The starting design is a 63-residue minibinder that lays its third helix across a loop-rich face of Immunity protein 50 from Paenibacillus, with its opening loop and first two helices meeting the surface alongside.

Target sequence: MMEAEQLLKKIEESHYWDARVKGLSTSFFGDELDLIYEDDDREVVLKFSNCYQIKYNHALNYDKEKPVRELTRNQLPYFLQNIELQDCIYNGIKYFKCKISMPPLDLEILSKDLIVLKE

Starting binder sequence: SKEGRFYLSPWIASLSDEEFEQAKAFFGENGEAIYEYYLQSDDEDLRDFAHSVKHITKWMLEQ

Structure prediction before any mutation:
């Protein structure tokens, strides 16, 4: 439906820089992925579907003493830094290639569909 | 991007509890003025930074 440039502009209108990531989930074996982040009193959901490739790079410090679920306040990272979105072709098929940085997690998603929801 | 955007979250991760309380107090008092200052910049990266200030300020005050 929309081209990557138009979708990225819609994402950038949420002014996502240093926004708190609220959630990241995959469903149906990874064919679908949702990323949820705050925008003032609303949430933005990036819904990827028909995912052909998902790359997760989650790299914590080796000296971490407790599970992430037990981190509180300034100990919990996962703020959005960067989102890049491009149209690309893989094996003759058009996809969205999305790179998302929210250290210590970096994502790269290759999907046919992306919907930007604002509630 | 790395080249022109500035992020507060890496700095936040480096703070001790005492430093965090000091930063929280500073941004609680000054965050809105800093946001409005940078939001008026003719530099897109500095306008983006204004939003980082807004997000981090709101998040700090909720902690």
């Amino acid at each position: 439906m929309m081209e990557a440039e138009q979708l990225l502009k819609k994402i950038e209108e949420s002014h996502y820089w240093d926004a708190r990531v609220k959630g990241l989930s995959t469903s149906f074996f990874g064919d679908e992925l949702d990323l949820i982040y705050e925008d003032d009193d609303r949430e933005v959901v990036l819904k990827f579907s028909n995912c052909y490739q998902i790359k997760y790079n989650h790299a914590l410090n080796y000296d971490k003493e407790k599970p992430v679920r037990e981190l509180t306040r300034n100990q919990l990272p996962y703020f959005l830094q960067n989102i890049e979105l491009q149209d690309c072709i893989y094996n003759g098929i058009k996809y969205f290639k999305c790179k998302i940085s929210m250290p210590p997690l970096d994502l790269e998603i290759l999907s046919k569909d992306l919907i930007v929801l604002k509630e | 991007s790395k080249e022109g955007r500035f992020y507060l979250s890496p700095w936040i991760a480096s703070l001790s509890d005492e430093e965090f309380e000091q930063a929280k107090a500073f941004f609680g008092e000054n965050g809105e003025a800093i946001y409005e200052y940078y939001l008026q910049s003719d530099d897109e990266d500095l306008r983006d930074f204004a939003h980082s200030v807004k997000h981090i300020t709101k998040w700090m005050l909720e902690q």

On the third helix, binder H51 and H55 hydrogen-bond to the target loop around H15 and W17, while binder W59 lies against target R73, N74 and F79. Target D18 takes hydrogen bonds from binder L8, S9 and S52. Binder Y7 spans target W17, D18 and Q81, and binder E21 and K54 form salt bridges with target R73 and D40, respectively.

All structures here are modeled, and every verdict on binding is a prediction drawn from them, not a measurement. Each candidate is compared with the parent, the best design up to that point.

## Candidate 1: H51Y+H55R+W59R

The third-helix swaps H51Y+H55R+W59R rank worse than the parent, which is kept. In the parent, the histidines hydrogen-bond to the target's H15 to W17 stretch and the tryptophan rests near target R73. The candidate cannot be placed reliably, so its contacts are unknown. Arginines may be unwelcome near target R20 and R73, but no single swap can be blamed.

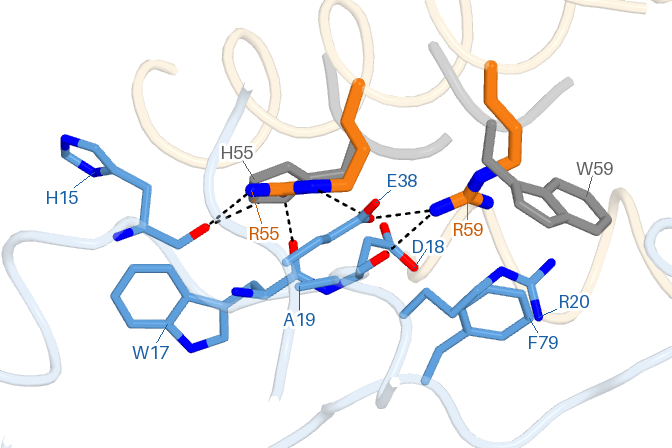
H55R and W59R near target H15, W17, D18, R20 and F79, with old side chains in gray, new ones in orange and target residues in blue. Throughout, dashed lines are the polar contacts of just the one model drawn; the text goes by what most predictions agree on, which may be fewer bonds.

## Candidate 2: H55N

On its own, H55N ranks better and becomes the parent. Asparagine keeps the histidine's hydrogen bonds to the backbone of target H15 and W17 and still touches target A19. It gives up contact with target Y16 and D18, and binder W59 parts from target N74. The backbone bonds seem to matter more here than bulk, and a compact amide may make them with less crowding than a ring.

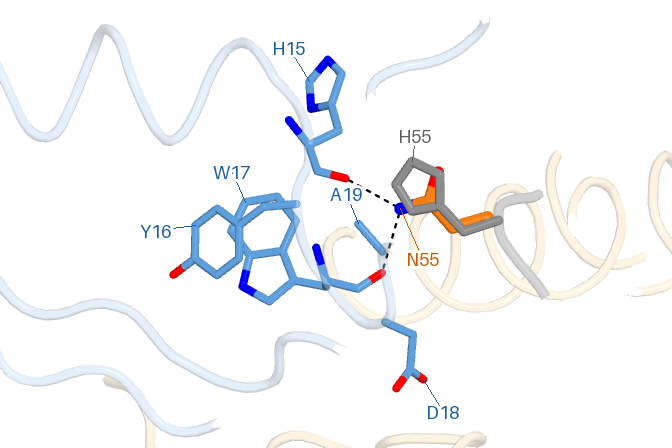
H55N beside the target stretch from H15 to A19.

## Candidate 3: K2M+Y7H+S9N

With K2M+Y7H+S9N near its N terminus, the binder ranks far lower, and the swaps are dropped. Binder K2 only grazes the target in the parent, whereas Y7 bonds to the backbone of target Q81 and S9 holds target D18 through both backbone and side chain. The model finds no dependable placement for the candidate. Disturbing those close polar fits is a plausible cause, though the swaps are not separated.

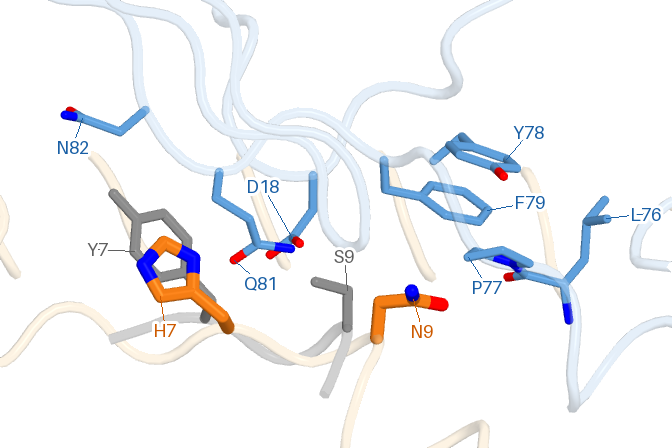
S9N and Y7H with target D18, F79, Q81 and neighboring residues.

## Candidate 4: W59M

The single swap W59M ranks lower, so tryptophan stays. In the parent its ring lies against target R20, R73 and F79. Methionine retains the F79 contact and bonds to R73 through its own backbone. Binder E62 gains a salt bridge with target R73, but binder I12 and L15 let go of target N74, and binder F20 leaves R73. A thin, flexible chain apparently cannot support this region as a broad ring does.

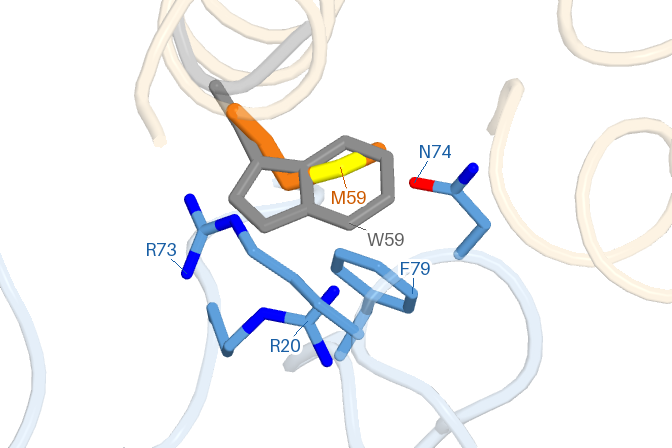
W59M among target R20, R73, N74 and F79.

## Candidate 5: Y7F+S52G+W59R

Y7F+S52G+W59R ranks far worse and leaves the parent unchanged. No trustworthy complex emerges, so only the old contacts offer clues. The swaps remove the hydroxyls of binder Y7 and S52, residues that bond to target Q81 and D18, and replace the ring beside target R20 and R73 with a positive charge. Any of these changes could contribute.

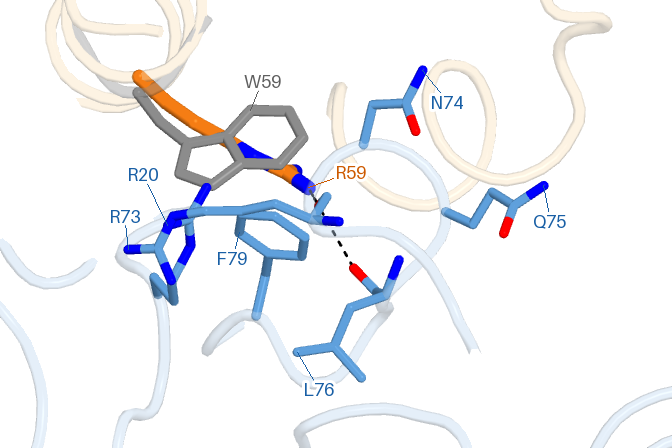
W59R with target R20, R73 to L76, and F79.

## Candidate 6: D48E+W59R+Q63R

The combination D48E+W59R+Q63R ranks far below the parent and is set aside. Binder E48 touches target W17 as aspartate does. Binder R59 still meets target F79 but brings its charge close to target R20, and binder R63 scarcely reaches target R73, where glutamine rests. Binder I12, L15 and F20 lose contacts around target R73 and N74, although binder E62 gains a salt bridge there. Repulsion from this basic patch is a reasonable inference.

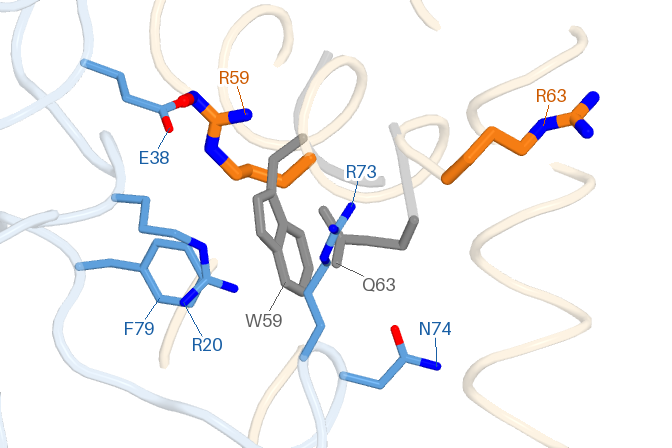
W59R and Q63R near target R20, E38, R73 and F79.

## Candidate 7: K2A+Y7F+L8F

In the opening loop, K2A+Y7F+L8F ranks far worse, and the parent stands. Binder position 2 remains marginal, and F8 keeps its backbone bond to target D18 while leaning on that residue. Binder F7 covers the same residues as tyrosine but loses the hydrogen bond to the backbone of target Q81. Binder H51 also slips off target W17. The missing hydroxyl is a natural suspect, but the added bulk at position 8 cannot be excluded.

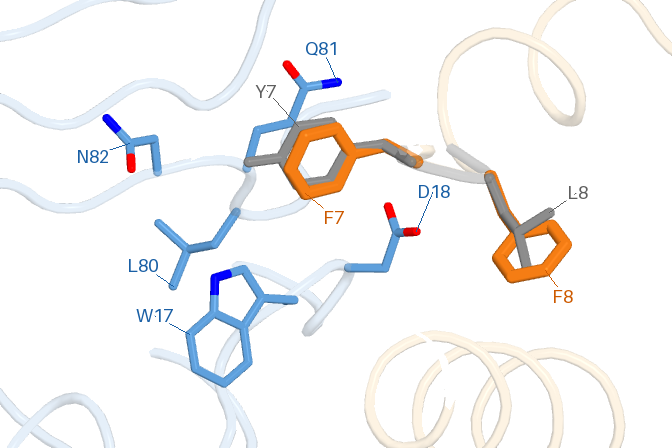
Y7F and L8F beside target W17, D18 and Q81.

## Candidate 8: D48E

Taken alone, D48E ranks about level with the parent and is not adopted. Either acid at this third-helix position rests against target W17, so an extra methylene seems to matter little. This suggests that the fall in candidate 6 owes more to its arginines.

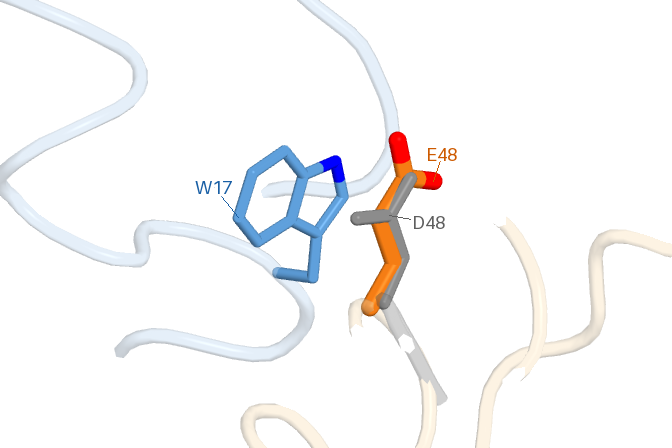
D48E next to target W17.

## Candidate 9: L15N

L15N, in the loop after the first helix, ranks lower and is discarded. The backbone of binder L15 hydrogen-bonds to target N74, whereas asparagine only brushes that residue, and binder I12 loses its contact there too. Since either residue has the backbone needed for the bond, leucine probably helps indirectly by holding the loop in position.

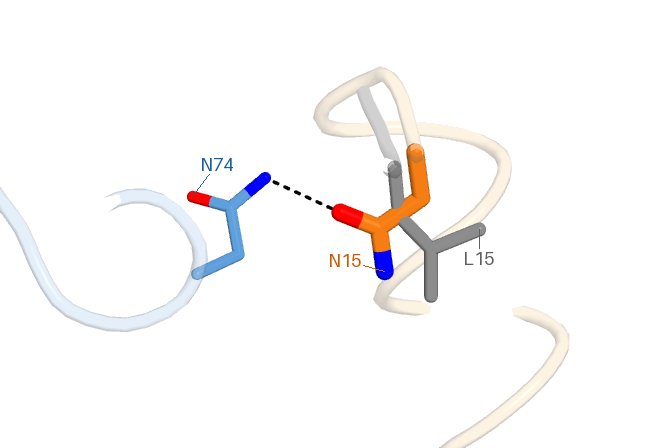
L15N next to target N74.

## Candidate 10: W59F

The swap W59F ranks worse, and the parent again keeps its tryptophan. Phenylalanine touches the same target residues, R20, R73 and F79, and binder K58 even gains a salt bridge with target E38, so the contacts do not explain the result. Read together with W59M, it suggests that the larger indole ring suits this surface better than a smaller nonpolar group does.

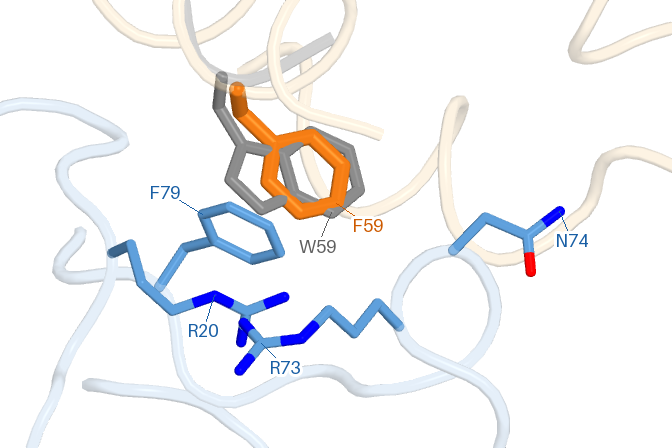
W59F with target R20, R73, N74 and F79.

## Candidate 11: L8N+S16N+H51Y

Together, L8N+S16N+H51Y rank far lower, and none is carried forward. Binder N8 preserves the backbone bond to target D18, and binder position 16 stays at the fringe of target N74. Binder Y51 lies against target H15 and W17 but lacks the histidine's hydrogen bond to H15. That loss, the larger ring or a polar residue replacing leucine in the loop might be responsible, and the contacts cannot decide among them.

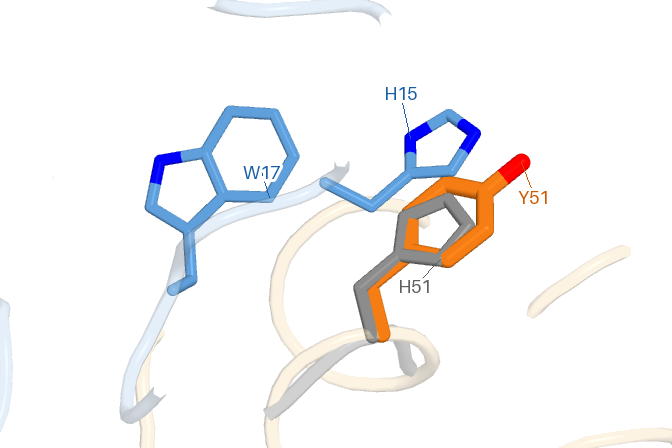
H51Y beside target H15 and W17.

## Candidate 12: S14T+D48E+K58R

S14T+D48E+K58R ranks higher, and all three swaps pass into the new parent. Binder position 14, in the first helix, has no lasting target contact before or after. Binder E48 stays on target W17, and binder R58, like lysine, touches target D40 and bonds to its backbone. These contacts leave the gain unexplained. Binder H51 loses its hydrogen bond to target H15, so that bond alone is unlikely to account for candidate 11.

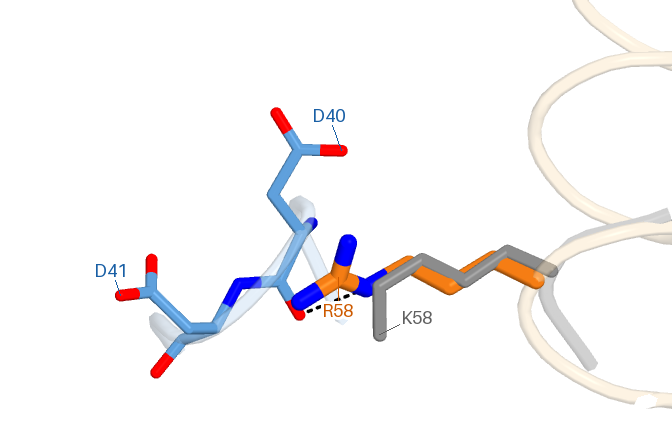
K58R near target D40 and D41.

## Candidate 13: S9V+P10T+R58T

The set S9V+P10T+R58T ranks far worse and is rejected. Binder V9 touches target D18, L76 and F79 but forfeits serine's backbone and side-chain bonds to D18. Binder T10 gains a bond to target Q81, while the short T58 no longer reaches target D40. Nearby contacts shift, with bonds to target N82 and N74 lost. Taking polar partners from the target's aspartates probably costs more than the new contacts return.

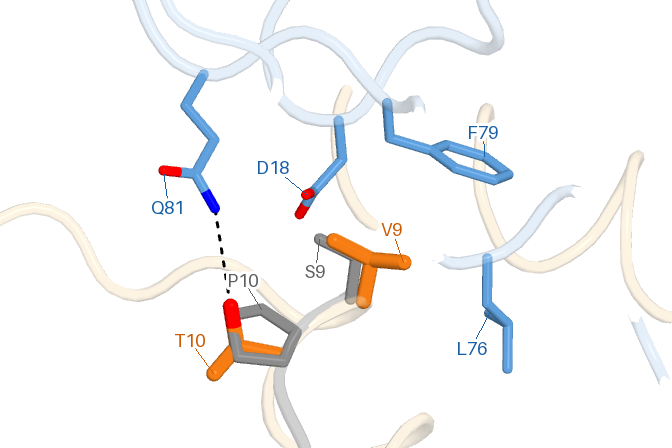
S9V and P10T with target D18, L76, F79 and Q81.

## Candidate 14: L8V

With L8V the ranking is essentially unchanged, and leucine is retained. Valine makes the same backbone hydrogen bond to target D18, as might be expected of a contact that does not use the side chain. Binder I12 loses a backbone bond to target N74 at no evident cost.

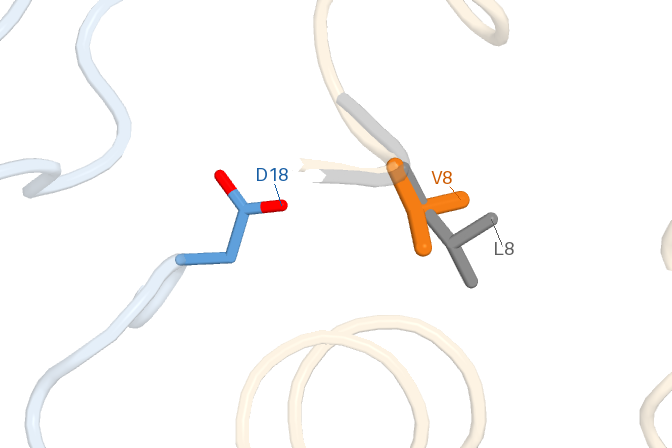
L8V next to target D18.

## Candidate 15: Y7N+E48D+R58K

Y7N+E48D+R58K ranks lower than the parent, which remains in place. Binder N7 hydrogen-bonds to target Q81, including its backbone, but loses tyrosine's contact with target W17. Binder D48 still touches that tryptophan, and binder K58 meets target D40 without the backbone bond. Other contacts form with target Q81 and H15 as bonds to target N82 and N74 disappear. The missing ring may matter, but two swaps from candidate 12 are also undone.

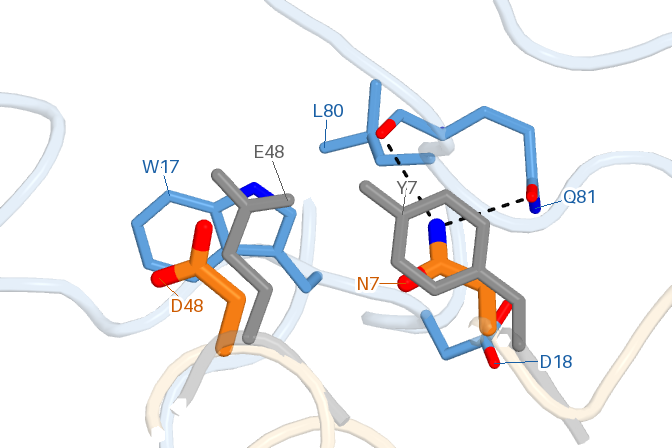
Y7N and E48D near target W17, D18, L80 and Q81.

## Candidate 16: E48M+R58K+E62R

Along the third helix, E48M+R58K+E62R ranks better and becomes the parent. Binder E62 sits close to the like-charged target E38, and arginine turns that pairing into a salt bridge. Binder K58 now forms a salt bridge with target D40, and binder M48 offers target W17 a nonpolar neighbor. Binder I12 loses its backbone bond to target N74. Better charge matching is an appealing explanation, although methionine may share the credit.

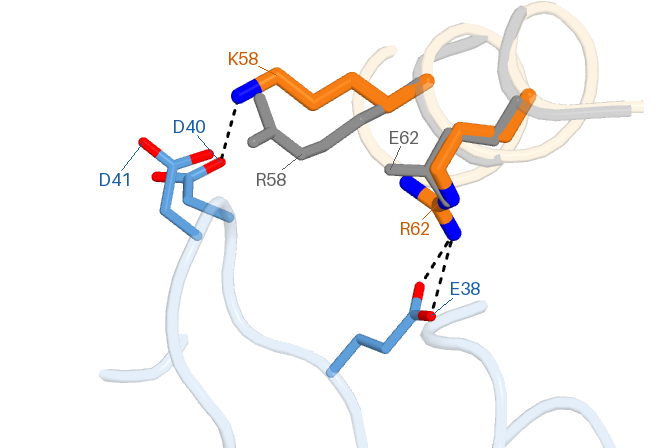
R58K and E62R beside target E38, D40 and D41.

## Candidate 17: R5Y+S52H+Q63F

The swaps R5Y+S52H+Q63F rank far lower and are not kept. Binder R5 hydrogen-bonds to target N82, while tyrosine finds no steady partner. Binder F63 stays against target R73. Binder H52 retains a bond to target D18 and also meets target W17, which binder H51 leaves. Crowding by the larger residue at 52 and the lost N82 bond are both possible causes.

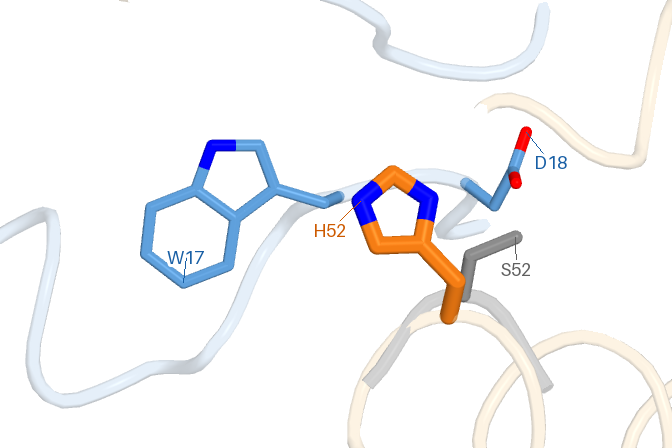
S52H beside target W17 and D18.

## The resulting design

The best design is candidate 16, which differs from the start by S14T+D48M+H55N+E62R. It ranks far better than the starting design, and its interface is predicted with confidence.

Final binder sequence: SKEGRFYLSPWIATLSDEEFEQAKAFFGENGEAIYEYYLQSDDEDLRMFAHSVKNITKWMLRQ

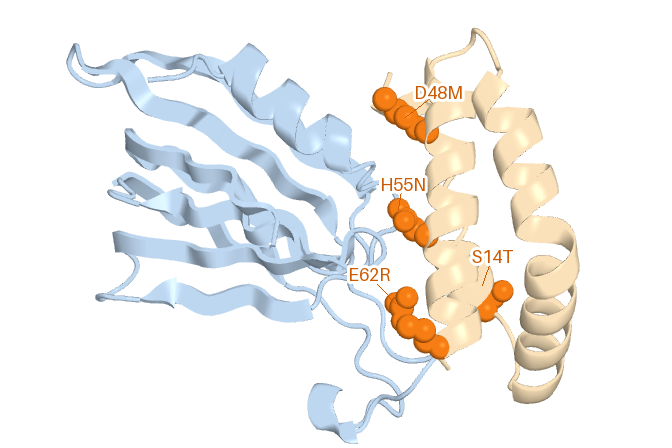
The whole final complex, with the target in pale blue, the binder in pale orange and side chains that differ from the start as orange spheres.

## What the target asks of a binder

The predictions favor a binder that surrounds target D18 with hydrogen bonds, supplied by the backbone at binder positions 8 and 9 and by small serines at 9 and 52. They favor tyrosine at binder position 7, which reaches both target W17 and the backbone of target Q81, and histidine at binder 51, although these preferences rest on combined swaps. Single swaps give firmer support to asparagine at binder 55 for the target's H15 and W17 backbone, tryptophan at binder 59 for target R20, R73 and F79, and leucine at binder 15 beside target N74.

The favored charges complement the surface. Binder K58 and R62 face target D40 and E38, while binder D17 and E21 pair with target R73. Binder position 48 is more permissive, carrying either acid or methionine against target W17, and binder position 8 accepts valine.

The predictions argue against a smaller side chain at binder 59 and, less directly, against positive charge near target R20 and R73, extra bulk at binder 51 and 52, and removing the hydroxyls that serve target D18 and Q81.